Designing a nanobody against the RimM PRC barrel

The target is the PRC barrel domain of ribosome maturation factor RimM from Heliobacterium modesticaldum.

Target sequence: PDSYYHFQLEGLSVFTEAGERLGQIEEILETGSNDVYVVRQASPPGEVLIPALKSVVLKVDLAAGTMTVRLPDGL

Starting nanobody, numbered sequentially along the chain: QVQLQESGGGLVQPGGSLRLSCAASGFISEYSVLSWVRQAPGEGREWVSSIVLLAGLTYYADSVKGRFTIARDNVKNTLYLLMDSLKSDDTAVYYCARGHMMRMTEFDSWGQGTQVTVSS

Co-folded model of the target and the binder:
Amino acid sequence: PDSYYHFQLEGLSVFTEAGERLGQIEEILETGSNDVYVVRQASPPGEVLIPALKSVVLKVDLAAGTMTVRLPDGL
Amino acid sequence: QVQLQESGGGLVQPGGSLRLSCAASGFISEYSVLSWVRQAPGEGREWVSSIVLLAGLTYYADSVKGRFTIARDNVKNTLYLLMDSLKSDDTAVYYCARGHMMRMTEFDSWGQGTQVTVSS
């Protein structure tokens, strides 16, 4: 359940723990370390980059089409 | 803590070029975003360009796209803004700033700024 193919994740709606919608996963970038989910919304236009860390990606619900993430408090 | 210091500003004619540098000291994690933000006299701050360190993605405001290039030298821990085809509207104090890739419009560290003046 903690391993997913990229096609399973593309299109998921991404939410914070508080329920704020960040957008949909439109692209997944492979790096030398963790993958990066590119989360975009069209209205208002915006983009958030989510590193695929267990401390950040809290839940993936493929049936609901959602991913829940934890945003850092400051840096 | 990270400390940021810009340099390379100056007076140029329209159509000219400049390269701005931002020297960073201290730790910069791979989850950081480094950005250039400018402020013209009497105006608010305007985001110019960003680079996301983990992914190497670059972003540009529409007003500078095609004319400015953001780059980073990982060995020297230095951020650059290569500015070509400068216009009078580019006159501003240019700041470098650090943020986090998950909060790309929020910055926790700022440099002091370097003045760019484009004037005939």

Every structure and binding outcome here is a computed prediction, not a measurement.

The binder's L54 rests against target V36, and its Y59 hydrogen-bonds to target E47. Is binding enhanced by the L54F and Y59P variant? No, predicted binding is essentially unaltered, and the starting design remains the baseline. In a shifted pose, F54 reaches target N34, V36, P51 and L53, while P59 has no lasting partner. Gain and loss may cancel.

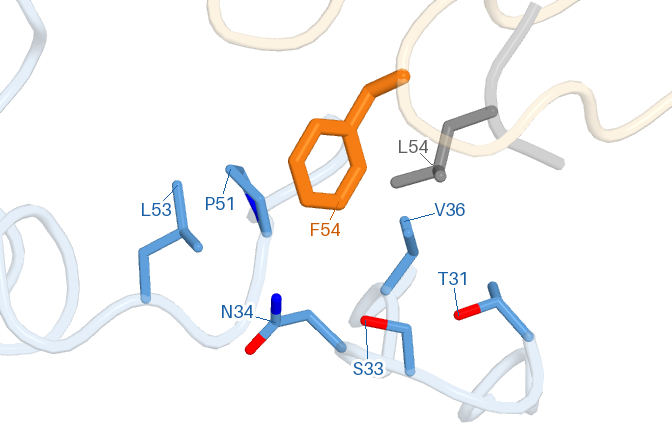
L54F, with the old side chain gray, the new one orange, and target residues including N34, V36, P51 and L53 blue. Here and below, any dashes link polar atoms that lie close in one sampled model; some don't hold up in repeat predictions, and the text doesn't count them.

In the binder's CDR3, M101 lies against target V36, L49 and P51 and forms a backbone hydrogen bond with L49. Does the nanobody bind better with M101I? No, it is predicted to bind worse. No reliable pose emerges, so contacts cannot explain the loss.

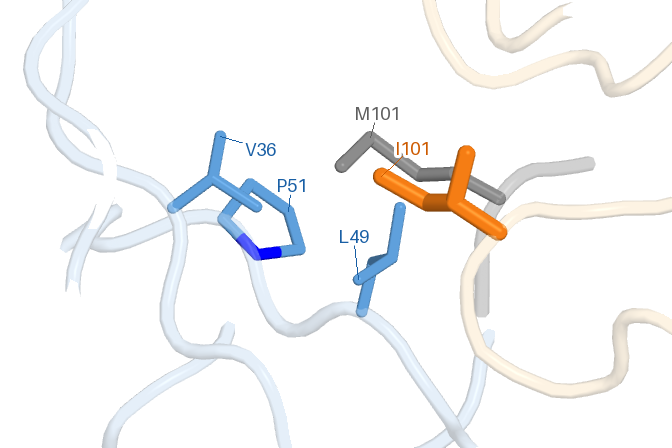
M101I beside target V36, L49 and P51.

Binder M104, like M101, touches target L49. Are M101I and M104T together tolerated without loss of affinity? No, much predicted affinity is lost, and the pose is uncertain. The drop exceeds that of M101I alone, suggesting that short, polar threonine replaces methionine poorly here.

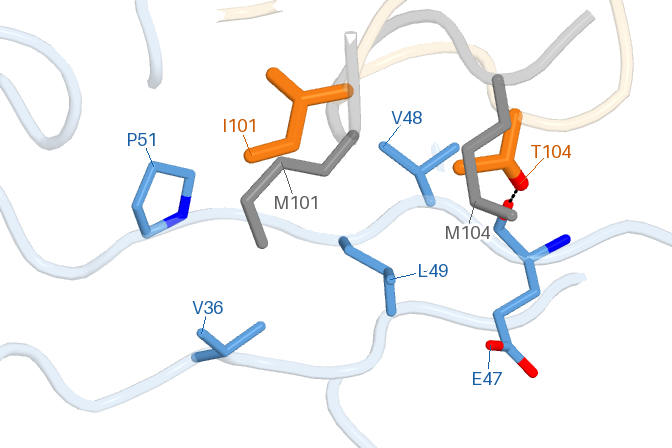
M101I and M104T with target V36, E47, V48, L49 and P51.

The binder's Y59 both leans on and hydrogen-bonds to target E47. Does Y59M improve complementarity at the interface? No, modelled binding is about the same. Methionine makes no stable contact, and the nanobody shifts, bringing its Y31 to target P72 and its A55 to target T31, which may compensate.

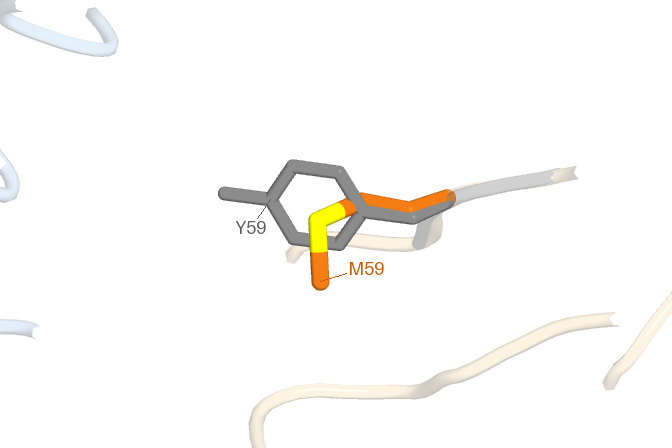
Y59M, with the old binder laid onto the new pose.

In CDR1, binder Y31 hydrogen-bonds to target N34 and covers target P51 and L53, while binder M101 holds the target's L49 strand. Is binding enhanced by Y31V with M101Y? No, predicted binding is greatly diminished. The complex cannot be modelled reliably, and either swap could be responsible.

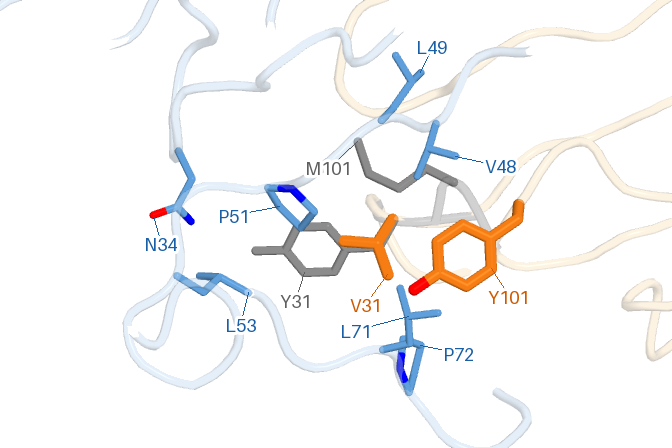
M101Y and Y31V laid onto the earlier pose, near target N34, L49, P51 and L53.

Binder A55 only grazes target T31, and binder T105 has no regular partner. Does the nanobody bind better with A55V and T105L? Yes, it is predicted to bind better, and this design becomes the baseline. V55 meets target V36, while L105 still lacks a lasting contact. Added hydrophobic packing may help, though neither swap is tested alone.

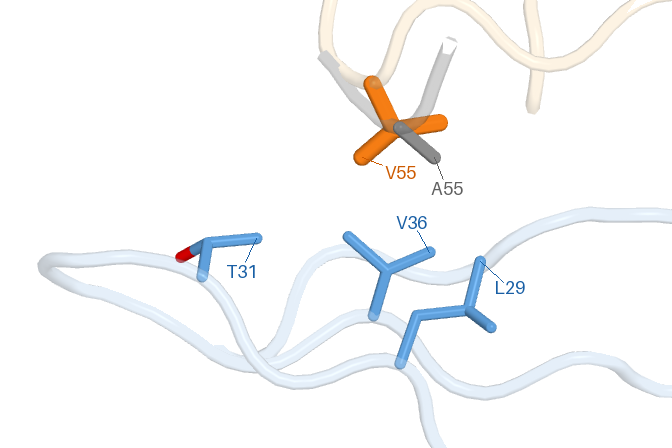
A55V near target L29, T31 and V36.

The binder's Y31 sits on target P51 and L53, and its L57 on target L29. Are Y31V and L57F tolerated without loss of affinity? No, computed affinity falls. F57 keeps target L29, but V31 retains only target P51, and the backbone bond between binder M101 and target L49 disappears. Valine may be too short to replace the ring.

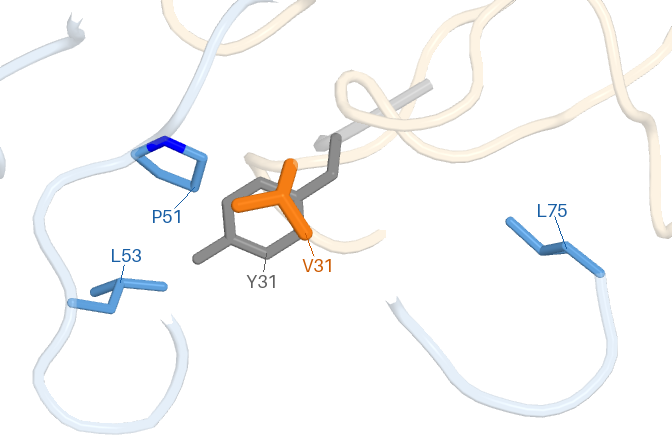
Y31V with target P51, L53 and L75.

Binder M101 pairs with the target's L49 strand, and binder R103 lies along target L71. Do M101V and R103F improve complementarity? No, predicted binding worsens sharply. Without a trustworthy pose, the contacts offer no explanation.

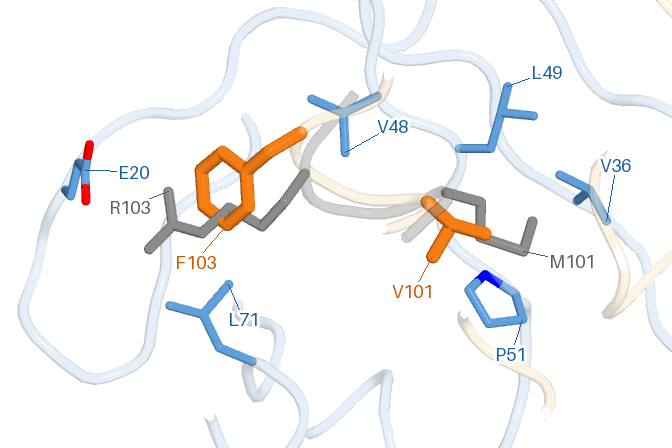
M101V and R103F among target E20, V36, L49, P51 and L71.

Binder G99 makes no lasting target contact, whereas M101 touches target V36, L49 and P51. Is binding enhanced by the G99S and M101I variant? No, it is diminished in the prediction. S99 gains no partner, and I101 keeps target L49 and P51 but loses V36 and the backbone bond. Weaker pairing with the strand may contribute.

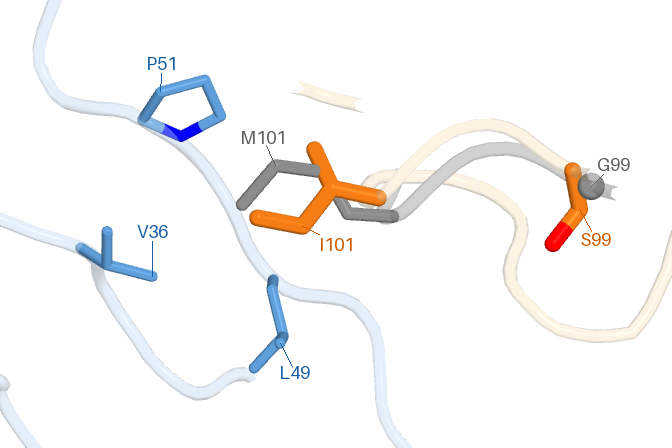
M101I and G99S, shown with target V36, L49 and P51.

The binder's V52, in CDR2, and M101 both press on target L49. Does the nanobody bind better with V52T and M101I? Yes, predicted binding is far better, and both swaps enter the baseline. T52 stays on target L49, and I101 touches target L49 and P51 with the backbone bond intact. Some packing is lost elsewhere, but binder W47 gains target P44 and P45, and binder Y59 also reaches P45. Threonine, valine's size but with a hydroxyl, may allow a seating that suits isoleucine.

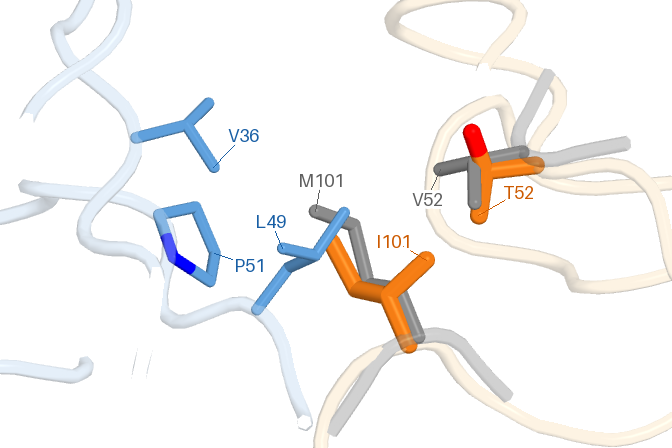
M101I and V52T around target V36, L49 and P51.

Binder R103 now forms a salt bridge with target E20. Is R103Y tolerated without loss of affinity? No, expected affinity drops steeply, and no dependable pose is found. Tyrosine lacks the positive charge that complements the glutamate, a likely cause.

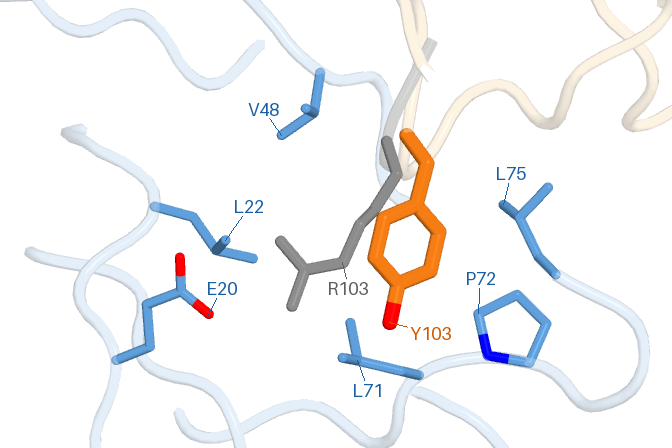
R103Y near target E20, L71, P72 and L75.

Binder I101 contacts target L49 and P51. Does the reversal I101M improve complementarity? No, modelled binding worsens. Methionine keeps the backbone bond and regains target V36, but binder L105 loses its contact with target P44. Isoleucine is thus preferred alongside T52, although methionine does better in the starting design, so the choice appears to depend on the surrounding residues.

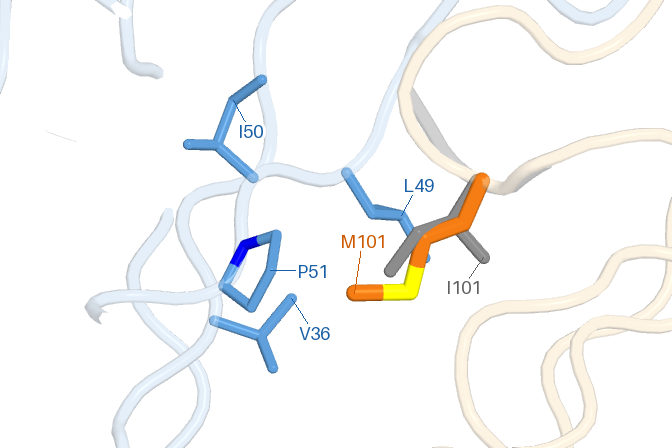
I101M with target V36, L49, I50 and P51.

The binder's V55 now touches target L29, while its I101 holds target L49 and P51. Is binding enhanced by V55A with I101W? No, predicted binding is much diminished, with no convincing pose. Tryptophan may be too bulky beside the strand, and alanine offers less hydrophobic surface, but the effects cannot be separated.

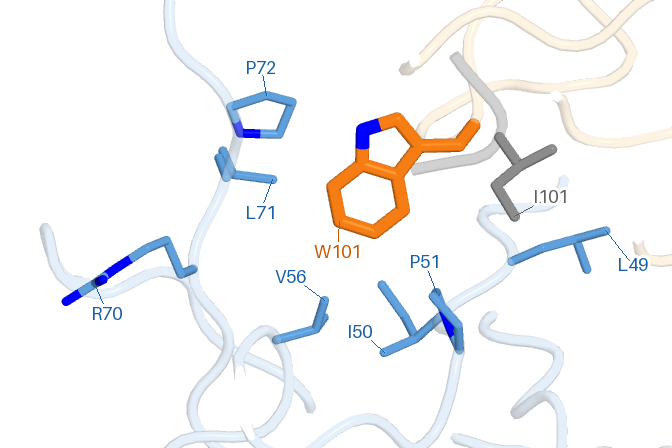
I101W among target L49, I50, P51, V56 and L71.

Binder T52 rests on target L49, and binder E106 just brushes target L75. Does the nanobody bind better with T52S and E106L? No, it is predicted to bind far worse. S52 hardly reaches target L49, L106 gains nothing, and binder Y59 and M104 both lose target P45. Threonine's methyl group may help seat the binder, though the lost charge at 106 could also matter.

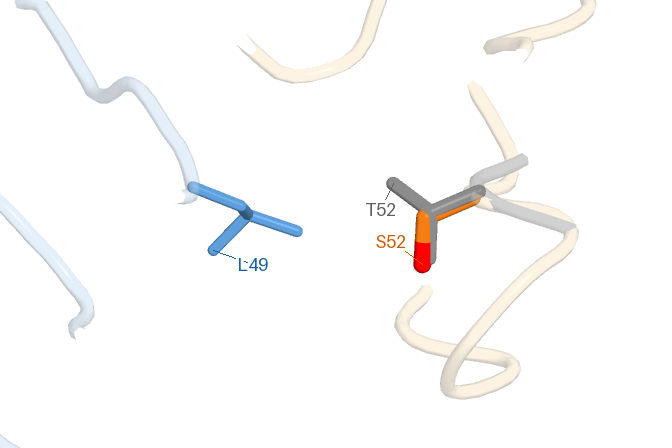
T52S beside target L49.

Binder Y31 still covers target P51 and L53. Is Y31E tolerated without loss of affinity? No, the computed loss is large, and the pose is unresolved. A charged carboxylate probably suits this nonpolar patch much less than an aromatic ring does.

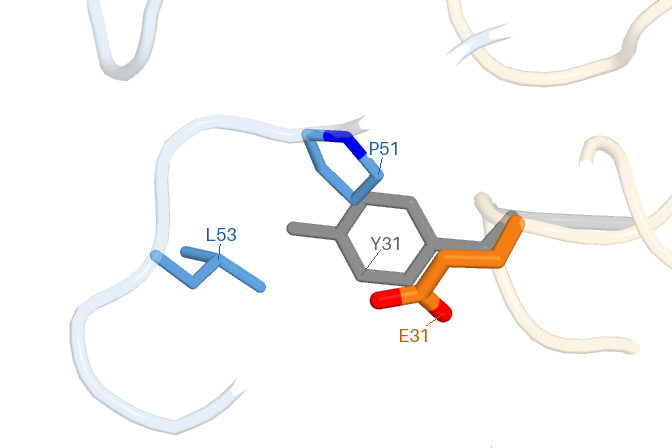
Y31E laid onto the earlier pose, with target P51 and L53.

Binder L54 now only skims target V36, and binder I101 sits on target L49 and P51. Do L54K and I101V improve complementarity? No, predicted binding worsens greatly, leaving no reliable structure. Lysine brings charge near a hydrophobic surface and valine shortens a central side chain, and either could be costly.

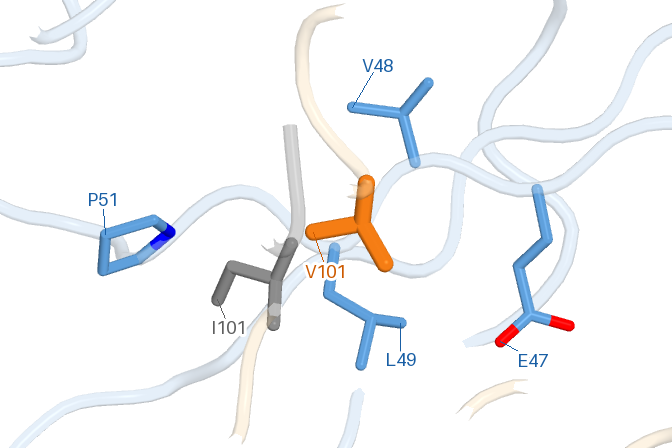
I101V with target E47, V48, L49 and P51.

In CDR2, binder L57 now leans on target L49. Is binding enhanced by the L57R variant? Yes, predicted binding is enhanced, and the swap joins the baseline. Arginine keeps the contact with target L49 and adds salt bridges to target E27 and E47. Its hydrocarbon stem seems to do leucine's job while its charged tip reaches the acidic pair.

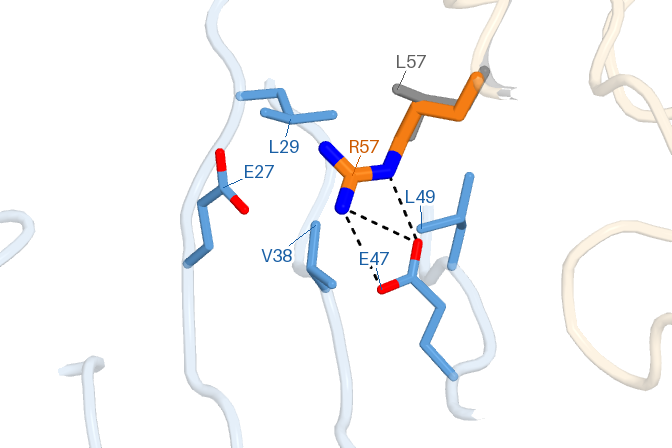
L57R with target E27, L29, V38, E47 and L49.

Binder Y59 touches target P45 and hydrogen-bonds to target E47, while binder L105 lies on target P44 and P45. Does the nanobody bind better with Y59R and L105G? No, far worse in the prediction. R59 forms a salt bridge with target E47, but G105 has no stable contact, and binder W47 also leaves both prolines. The new charge pair apparently cannot repay the lost packing.

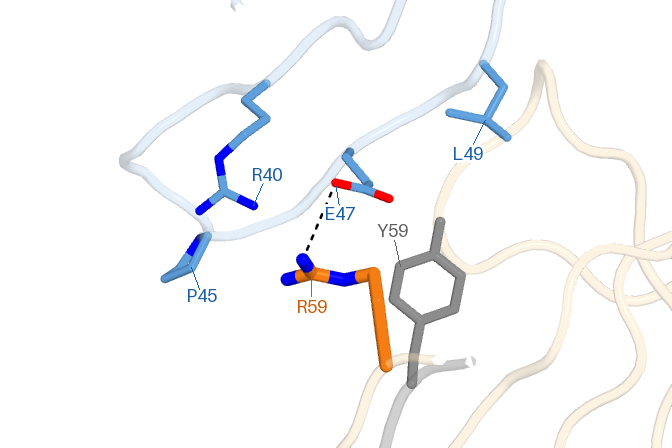
Y59R near target R40, P45, E47 and L49.

The best design overall carries V52T, A55V, L57R, M101I and T105L. Its interface is modelled with confidence, and it is predicted to bind far better than the start.

Final sequence: QVQLQESGGGLVQPGGSLRLSCAASGFISEYSVLSWVRQAPGEGREWVSSITLLVGRTYYADSVKGRFTIARDNVKNTLYLLMDSLKSDDTAVYYCARGHIMRMLEFDSWGQGTQVTVSS

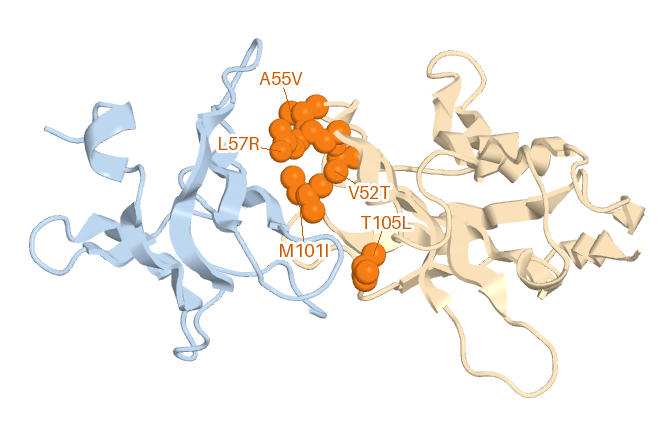
The final complex, with the target pale blue, the binder pale orange and side chains that differ from the start as orange spheres.

The predictions favor a largely hydrophobic CDR3 anchored by a backbone hydrogen bond from binder position 101 to target L49. Isoleucine does best there when position 52 is threonine. Alongside it, binder M102 covers target I50, P51, V56, V69 and L71, binder M104 spans target P45 and E47 to L49, and binder H100 meets target P72 and L75.

Around that core, they favor the binder's aromatic Y31 on target P51 and L53, its small hydrophobic V55 on target L29, and its W47, Y59 and L105 against the target's P44 and P45 loop. Arginine suits binder position 57, facing target E27 and E47, and position 103, facing target E20.

They disfavor an acid at binder position 31 and loss of the arginine at 103. Designs with valine or an aromatic at 101, valine at 31, serine at 52, threonine at 104 or glycine at 105 also fare poorly, though each carries a second swap that may share the blame.